A valine in one helix of the target, the HTH araC/xylS-type domain-containing protein from Luteibacter yeojuensis, meets the starting binder in two ways: it packs between two binder loops and pairs its backbone with one of them. The binder is a 123-residue nanobody. All structures and binding outcomes here are computed predictions, and none comes from an assay.

Target sequence: MSGARPGGLGPWRLQIAQQALHPELPAGTAILAAARACGISRVHFSRMFKASMGMSPRRWHLQRRVLHAQRLLETTSASLTDIASQCGFCDQSHFTRVFRRVCHAPPGMWRKAASERLFPTHLEETA

Starting nanobody: QVQLVESGGGLAQAGGSLRLSCAASGRTSDIFTVAWFRQPPGKEREFVAAGPWIGDRTYYADSVKGRFTISRDNAKNTVYLQMNSLKPEDTAVYYCAAGTGLSWGGEEYYDYWGQGTQVTVSS

Backbone model:
């Protein structure tokens, strides 16, 4: 079925949802806040968001949290524990596992690569 | 499960412009990263540009920085490469690629590839 319009969020609700899905919040908290801000149930919100955005709110929010973590690793000296908390992860272990899966490198290696050179043509770092 | 189809290649003069398109279809909900690579004649495929599905971050090879722009239209599931100030060394087969992670640069980060479109820049 084509069409973000059928079954999707309208432009105003989509903007509100994206704002409510803050990268500093844990996923459950952010998704509930977004559904409430849109005035619909969590189940309906997830379906409607996916129709509009092409991915679930959980995956979209995860991408935002990981991008936020990359920025913190690149621009600050914050510890991995602090970054995990600031990006809505329950602890450093969980953060590291997710980051490695999504970014194909541990966070410490990411920070080192960024500080030595901003990601040139090839980012083939050992995992 | 994801199919990528490039278009917009062809012949251009040095100093000219071309715009490549890459239409994505299938199970696109898992895509986090899109990229363009190119393979010049007789050489290995090399990175050109990449960007995430979300956000404004974009990454370019040094050889194209300032001349090429990657963009996307998520409503149409389409990725673009605007190529300005073309040079003969830009002659290559250009490939669209998509990946399920947030890593750039390396070919191994991309799970899906198009068939390629030829770009030829004459002097």
């Amino acid at each position: 079925m084509s069409g973000a319009r059928p079954g999707g969020l309208g432009p105003w609700r989509l903007q509100i949802a994206q704002q409510a899905l803050h990268p500093e919040l844990p996923a459950g908290t952010a998704i509930l806040a977004a559904a409430r801000a849109c005035g619909i149930s969590r189940v309906h919100f997830s379906r409607m968001f996916k129709a509009s955005m092409g991915m679930s709110p959980r995956r979209w929010h995860l991408q935002r949290r990981v991008l936020h973590a990359q920025r913190l690793l690149e621009t600050t000296s914050a510890s991995l524990t602090d970054i995990a908390s600031q990006c809505g992860f329950c602890d450093q272990s969980h953060f590291t596992r997710v980051f490695r899966r999504v970014c194909h490198a541990p966070p410490g290696m990411w920070r080192k690569a960024a500080s030595e050179r901003l990601f040139p043509t090839h980012l083939e770092e050992t995992a | 499960q994801v199919q990528l189809v490039e278009s917009g290649g062809g012949l251009a003069q040095a100093g000219g412009s071309l715009r490549l398109s890459c239409a994505a279809s299938g199970r696109t909900s898992d895509i986090f990263t899109v990229a363009w690579f190119r393979q010049p004649p007789g050489k290995e495929r090399e990175f050109v540009a990449a960007g995430p599905w979300i956000g404004d971050r974009t990454y370019y090879a040094d050889s194209v920085k300032g001349r090429f722009t990657i963009s996307r239209d998520n409503a149409k599931n389409t990725v673009y490469l605007q190529m300005n100030s073309l040079k003969p060394e830009d002659t290559a087969v250009y490939y669209c690629a998509a990946g399920t992670g947030l890593s750039w640069g390396g070919e191994e980060y991309y799970d899906y590839w198009g068939q390629g479109t030829q770009v030829t820049v004459s002097s």

Numbering is sequential along each chain, and residues belong to the binder unless marked as the target's. The starting design is the first lead.

## Mutant 1: Leu102Gly/Gly106His

The Leu102Gly/Gly106His mutant is predicted to bind less strongly than the current lead. In CDR3, Leu102 rests against target Val66, Leu67 and Val102, while its backbone hydrogen-bonds to target Gln70 and the backbone of target Val102. Gly106 has no steady partner. The mutant cannot be placed reliably. Removing a side chain from a hydrophobic patch is a plausible cause, although the two edits are not separated.

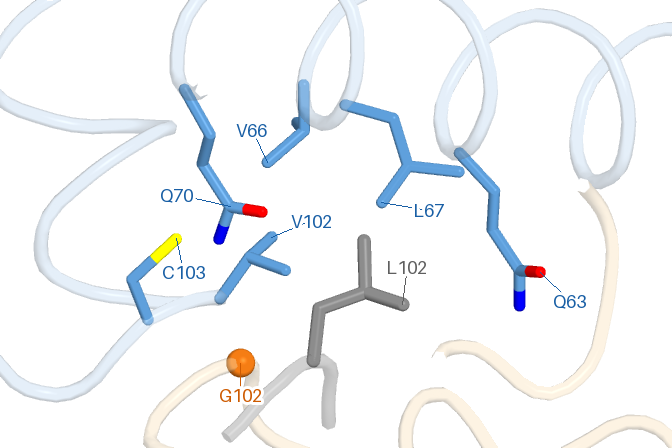
Leu102Gly, with the old side chain in gray, the new residue in orange, and target residues including Val66, Leu67, Gln70 and Val102 in blue. Only one of the repeated predictions is pictured each time, with dashes for its possible hydrogen bonds; a bond that most other predictions lack is treated as absent in the text.

## Mutant 2: Phe32Lys

With Phe32Lys in place, the binder is predicted to underperform the current lead. Phe32 of CDR1 lies against target Arg59, Gln63 and Val102. No dependable pose emerges for lysine, which presumably sacrifices ring packing while bringing a positive charge close to target Arg59.

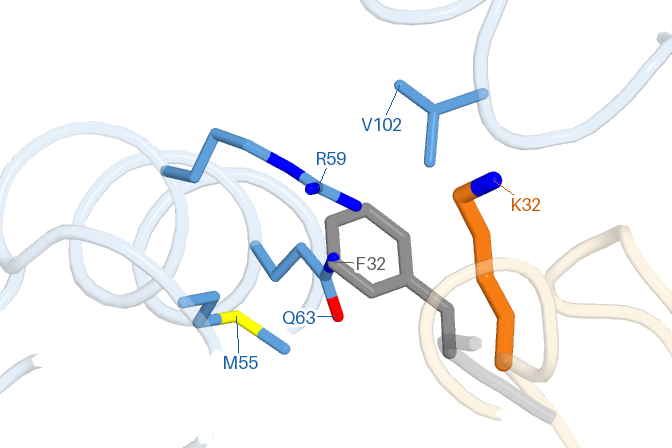
Phe32Lys beside target Met55, Arg59, Gln63 and Val102.

## Mutant 3: Gly101Asp/Gly105Phe

Engineered into the current lead, Gly101Asp/Gly105Phe greatly loosens predicted binding. In CDR3, Gly101 only grazes target Val102 and His104, and Gly105 makes no lasting contact. The mutant's placement is uncertain. Aspartate may crowd the loop next to Leu102, but either edit could be responsible.

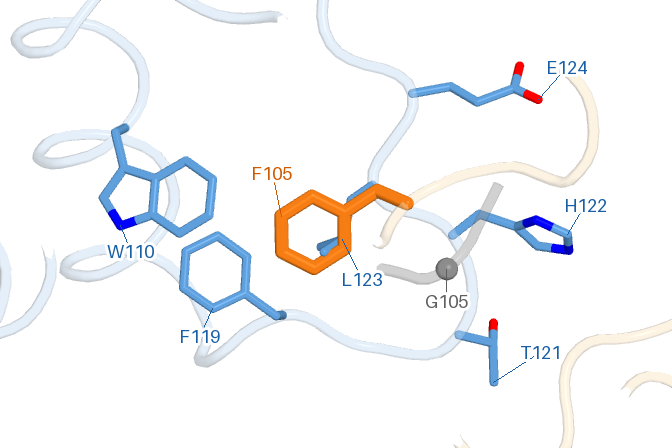
Gly105Phe, laid onto the earlier design's pose, near target Trp110, Phe119 and Thr121.

## Mutant 4: Phe32Thr/Tyr109Phe

Predicted binding after Phe32Thr/Tyr109Phe is about on par with that of the current lead, which is retained. Thr32 keeps only target Gln63 as a packing partner, while residue 109 in CDR3 keeps target His104 and adds target Thr121. The pose shifts, and Ser103 loses its hydrogen bond to target His104. A small neutral residue may be tolerable at position 32, or the edits may offset each other.

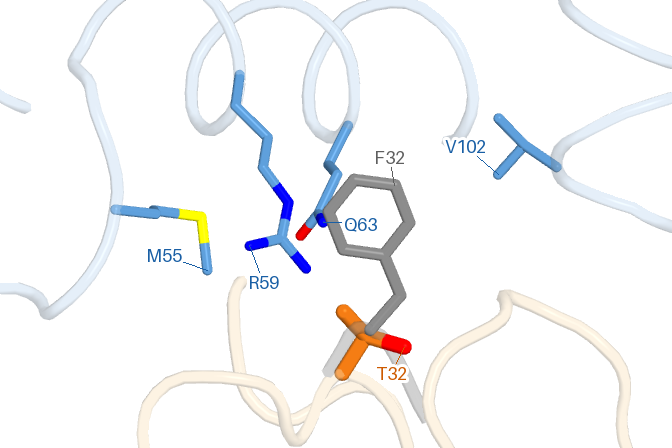
Phe32Thr among target Met55, Arg59, Gln63 and Val102.

## Mutant 5: Gly105Ile/Gly106Arg

The Gly105Ile/Gly106Arg mutant is expected to bind about as strongly as the current lead and is not adopted. Neither glycine engages the target steadily. Ile105 brushes target Pro120, Thr121 and Glu124, and Arg106 lies along target Glu124 and Glu125, hydrogen-bonding to the former's backbone. Ile54 trades packing against target Gln63 for a backbone hydrogen bond. The new contacts bring no evident net gain.

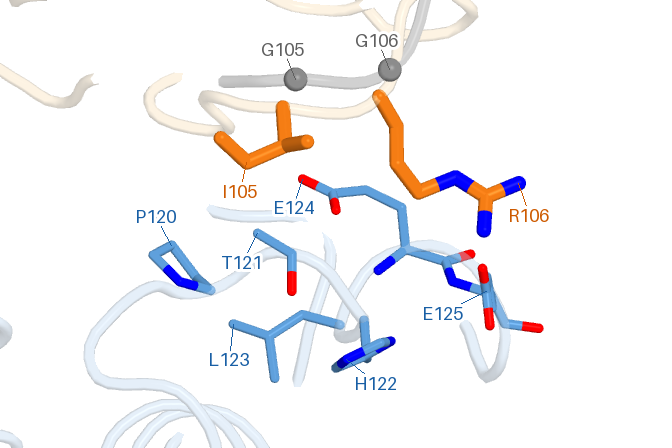
Gly105Ile/Gly106Arg along the target loop from Pro120 to Glu125.

## Mutant 6: Leu102Asn/Glu108Leu

With Leu102Asn/Glu108Leu in place, the binder falls far short of the current lead in predicted binding. Glu108 in CDR3 has no steady contact to lose, and the mutant yields no trustworthy pose. Asparagine is near leucine in size, but its polar amide probably suits target Val66, Leu67 and Val102 poorly. A cost from Glu108Leu cannot be excluded.

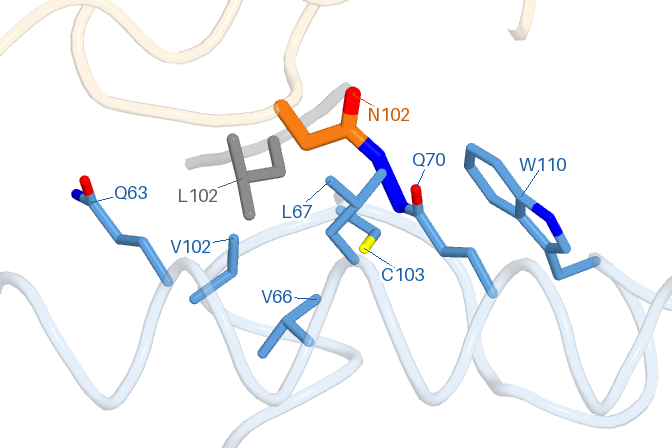
Leu102Asn facing target Val66, Leu67, Gln70 and Val102.

## Mutant 7: Ile54Thr/Gly105Phe

Introduced into the current lead, Ile54Thr/Gly105Phe tightens predicted binding, and both edits are carried forward. In CDR2, Ile54 packs against target Trp60, Gln63 and Arg64. Threonine keeps the first two and adds a hydrogen bond to target Gln63. Phe105 settles against target Phe119 and Pro120, both suitable partners for an aromatic ring.

As the pose shifts, framework Phe47 reaches target Pro120, Asp56 forms a salt bridge with target Arg64, and Trp104 hydrogen-bonds to target Gln70. Neither edit earns the credit alone, but the acceptance of Phe105 here points to Gly101Asp as the likelier liability in mutant 3.

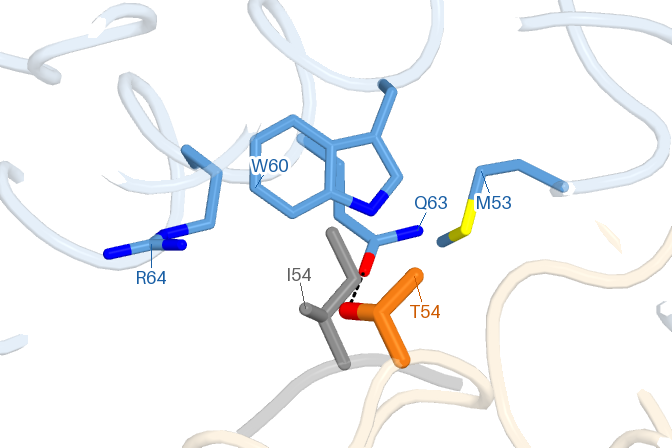
Ile54Thr beside target Trp60, Gln63 and Arg64.

## Mutant 8: Gly106Arg

Modelled binding after Gly106Arg is roughly level with that of the current lead, which stays unchanged. Where glycine has no steady contact, arginine only skims target Glu124 and Glu125. Asp30 gains a backbone hydrogen bond to target Arg59 and Ser103 packs against target His104, but Trp104 loses its bond to target Gln70. Merely placing a positive charge near these glutamates appears insufficient.

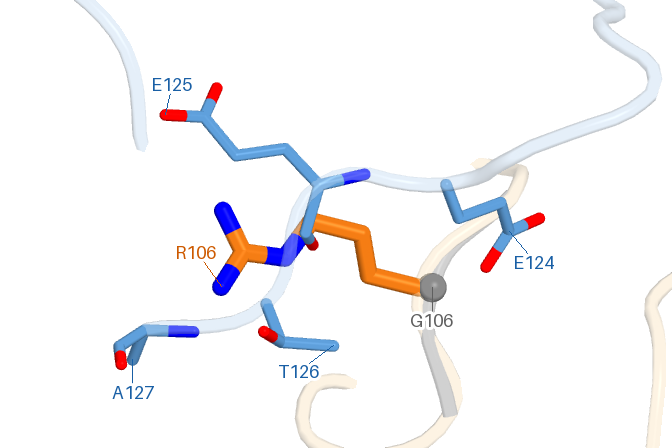
Gly106Arg near target Glu124, Glu125, Thr126 and Ala127.

## Mutant 9: Gly99Gln

The Gly99Gln mutant is predicted to bind more strongly than the current lead and replaces it. Gly99 in CDR3 has no stable contact, and glutamine only just reaches target His104. Elsewhere, Asp30 gains a salt bridge and a backbone hydrogen bond with target Arg59, while Ser103 loses its bond to target His104. The benefit may be indirect, perhaps because replacing a flexible glycine steadies the loop.

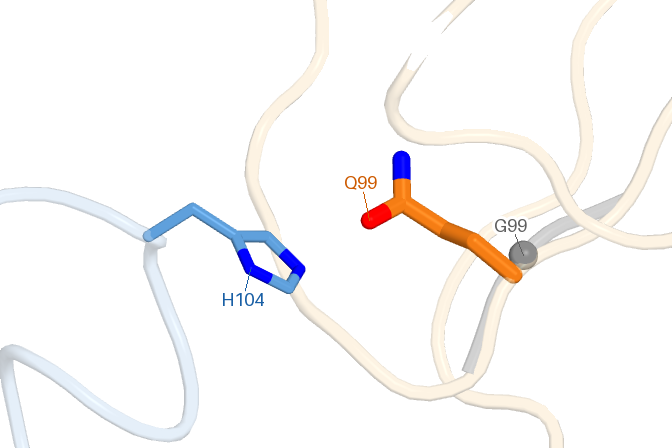
Gly99Gln next to target His104.

## Mutant 10: Ser103Gly

With Ser103Gly in place, the binder is predicted to underperform the current lead by a wide margin. Ser103 in CDR3 hydrogen-bonds to the backbone of target Cys103 and fits against target Cys103 and His104, whereas glycine makes only glancing contact. Neighboring Trp104 gains target Phe119 but loses its packing against target Leu67 and its bond to target Gln70. The small hydroxyl side chain thus seems both to anchor the loop and to position the tryptophan.

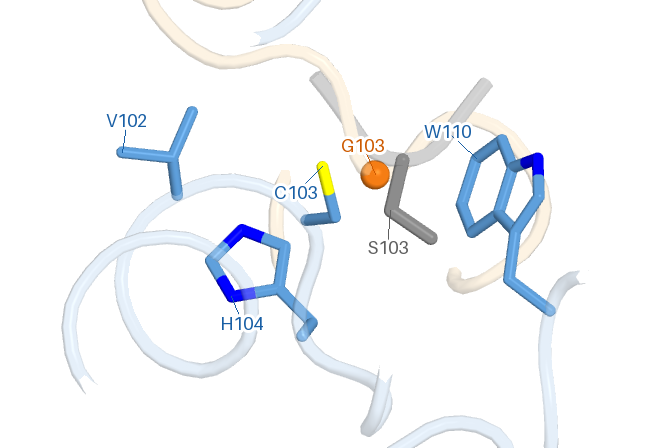
Ser103Gly with target Val102, Cys103, His104 and Trp110.

## Mutant 11: Ser29Arg/Thr54Ser

Built into the current lead, Ser29Arg/Thr54Ser sharply weakens computed binding. In CDR1, arginine, like serine, only grazes target Gly54, Met55 and Arg59. Ser54 still packs against target Trp60 and bonds to target Gln63, adding packing and a backbone bond there. Residues 54 and 32 both lose their packing against target Met55, which Trp53 picks up. Threonine's missing methyl or repulsion from target Arg59 may contribute, but the contacts do not clearly explain so large a loss.

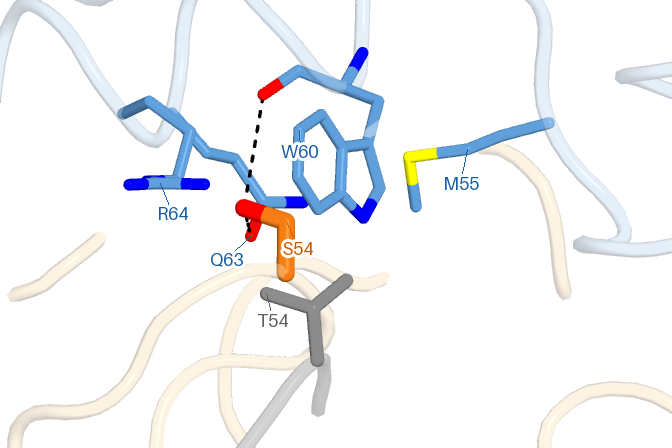
Thr54Ser among target Met55, Trp60, Gln63 and Arg64.

## Mutant 12: Tyr59Gly/Phe105Met

Predicted binding after Tyr59Gly/Phe105Met is far worse than that of the current lead. Tyr59 in CDR2 leans on target His122 and Leu123, which glycine scarcely reaches. Met105 still meets target Phe119. Asp30 loses its salt bridge to target Arg59, and Trp104 loses its hold on target Leu67 and Gln70. Greater CDR2 flexibility, loss of the ring at 105, or both may unsettle the wider interface.

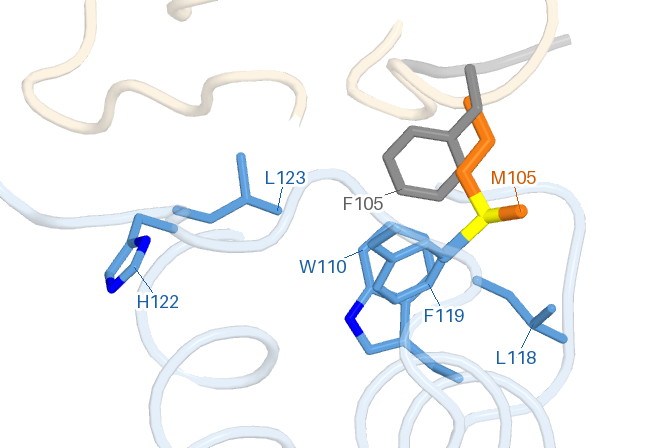
Phe105Met near target Trp110, Phe119, His122 and Leu123.

## Mutant 13: Ser29Thr

The Ser29Thr mutant is expected to bind less strongly than the current lead. Ser29 lightly brushes target Lys50, Gly54, Met55 and Arg59, whereas threonine packs against target Gly54. This firmer contact does not explain the decline, though a branched side chain may suit the CDR1 conformation less well.

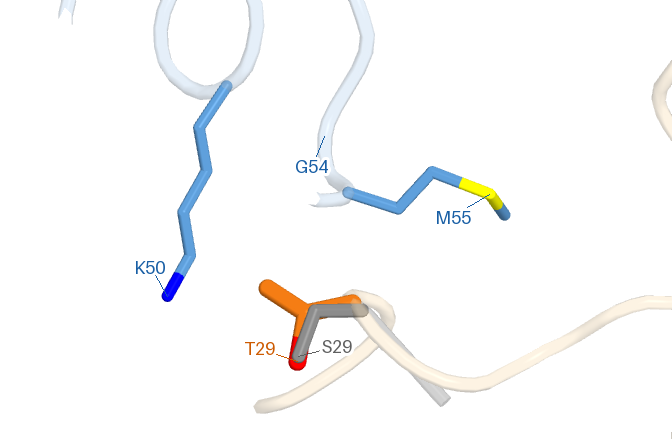
Ser29Thr beside target Lys50, Gly54 and Met55.

## Mutant 14: Thr54Ile/Phe105Gly

With Thr54Ile/Phe105Gly in place, the binder trails far behind the current lead in predicted binding. Restoring these starting residues removes the hydroxyl that bonds to target Gln63 and the ring that meets target Phe119, and no reliable pose remains. Gln99 apparently cannot make up for the pair, whose separate contributions remain unknown.

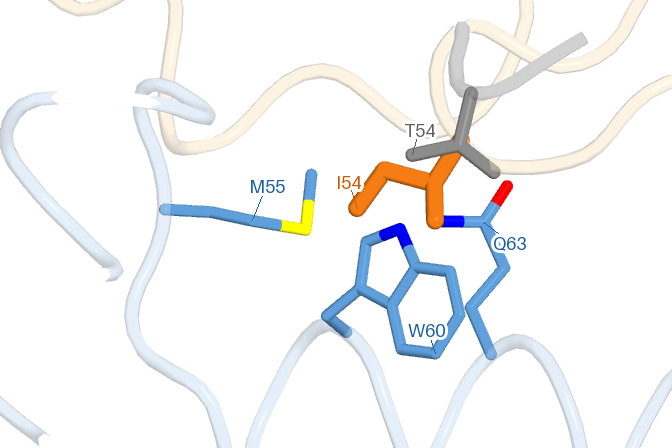
Thr54Ile, laid onto the earlier design's pose, with target Met55, Trp60 and Gln63.

## Mutant 15: Ser29Leu/Phe105Ile

Engineered into the current lead, Ser29Leu/Phe105Ile greatly loosens modelled binding. The mutant's pose is too uncertain to interpret. Leucine adds bulk where serine only skirts the target, and isoleucine may match target Phe119 less well than a flat ring does. Either explanation fits the other edits at these positions.

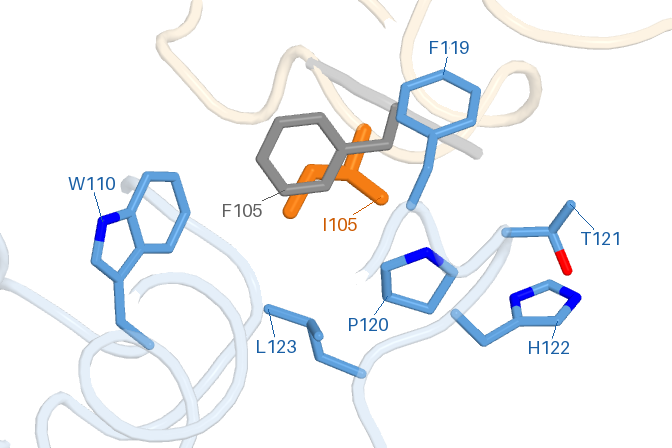
Phe105Ile near target Trp110, Phe119 and Pro120.

## Mutant 16: Phe32Trp/Gln99Asn

Computed binding after Phe32Trp/Gln99Asn is worse than that of the current lead. The larger ring at 32 keeps target Arg59, Gln63 and Val102 but exchanges target Met55 for target Leu62. The shorter Asn99 loses the faint contact with target His104. Ser29 gains a backbone hydrogen bond to target Arg59, while Asp30 loses its salt bridge there. That loss may matter, and either edit could cause it.

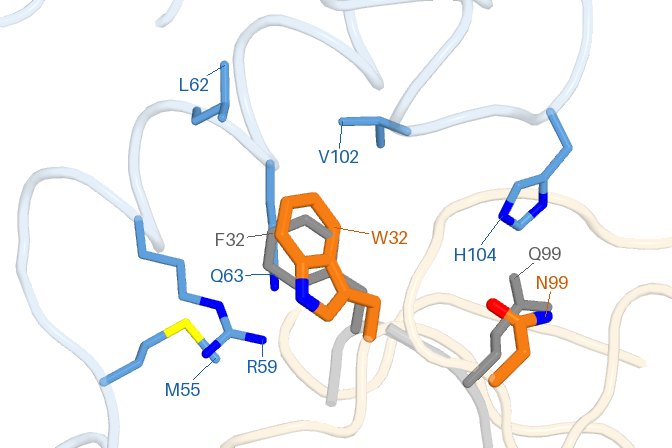
Phe32Trp/Gln99Asn with target Met55, Arg59, Leu62, Gln63, Val102 and His104.

## Mutant 17: Tyr59Val/Gly106Arg

The Tyr59Val/Gly106Arg mutant is predicted to bind more strongly than the current lead, and both edits are kept. Val59 gives up tyrosine's packing against target His122 and Leu123, while residue 106, previously unengaged, hydrogen-bonds to the backbone of target Leu123. Since Gly106Arg alone changes little in an earlier lead, a smaller residue at 59 may let the target loop meet arginine more favorably. An independent benefit from valine is also possible.

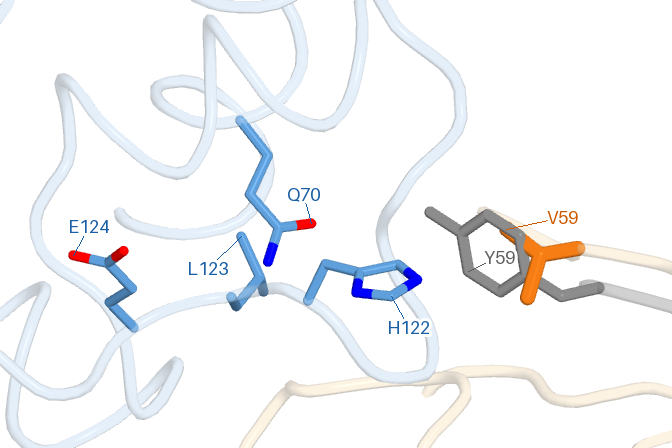
Tyr59Val near target Gln70, His122, Leu123 and Glu124.

## Mutant 18: Leu102Tyr/Phe105Tyr

With Leu102Tyr/Phe105Tyr in place, the binder is predicted to fare far worse than the current lead. Leu102 nestles among target Gln63, Val66, Leu67 and Val102, and Phe105 lies against target Phe119 and Pro120. The mutant cannot be positioned with confidence. Tyrosine may be too bulky at 102, and its hydroxyl may be unwelcome on either largely nonpolar surface.

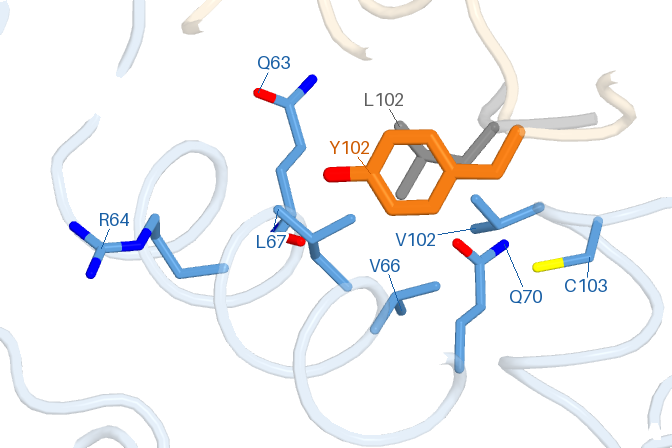
Leu102Tyr among target Gln63, Val66, Leu67, Gln70 and Val102.

## The final design and the target's preferences

The best design overall is mutant 17, which carries Ile54Thr/Tyr59Val/Gly99Gln/Gly105Phe/Gly106Arg. Its interface is modelled with confidence, and its predicted binding is far better than that of the starting nanobody.

Final sequence: QVQLVESGGGLAQAGGSLRLSCAASGRTSDIFTVAWFRQPPGKEREFVAAGPWTGDRTVYADSVKGRFTISRDNAKNTVYLQMNSLKPEDTAVYYCAAQTGLSWFREEYYDYWGQGTQVTVSS

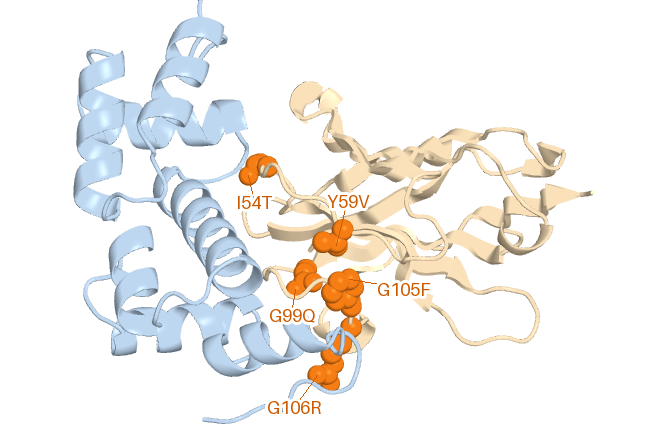
The whole final complex, with the target in pale blue, the binder in pale orange, and side chains that differ from the start as orange spheres.

The predictions favor an interface built around CDR3. Position 102 prefers leucine against target Val66, Leu67 and Val102, with its backbone bonded to target Gln70 and Val102. Position 103 needs serine's hydroxyl for the backbone of target Cys103. Trp104 covers target Leu67, Gln70 and Trp110, and phenylalanine at 105 suits target Phe119 and Pro120. Glutamine at 99 helps despite little direct contact, and Arg106 is favored together with Val59.

In the other loops, the favored design sets acidic Asp30 against target Arg59, the ring of Phe32 between target Met55, Arg59, Gln63 and Val102, and basic Arg57 against target Gln70 and Glu74. At 54 it uses threonine, which packs against target Trp60 and hydrogen-bonds to target Trp60 and Gln63.

Single edits argue against lysine at 32, glycine at 103 and threonine at 29. With less certainty, because the edits come in pairs, the predictions also disfavor larger residues at 29, aspartate at 101, glycine at 59, and the tested replacements of Thr54, Leu102 and Phe105.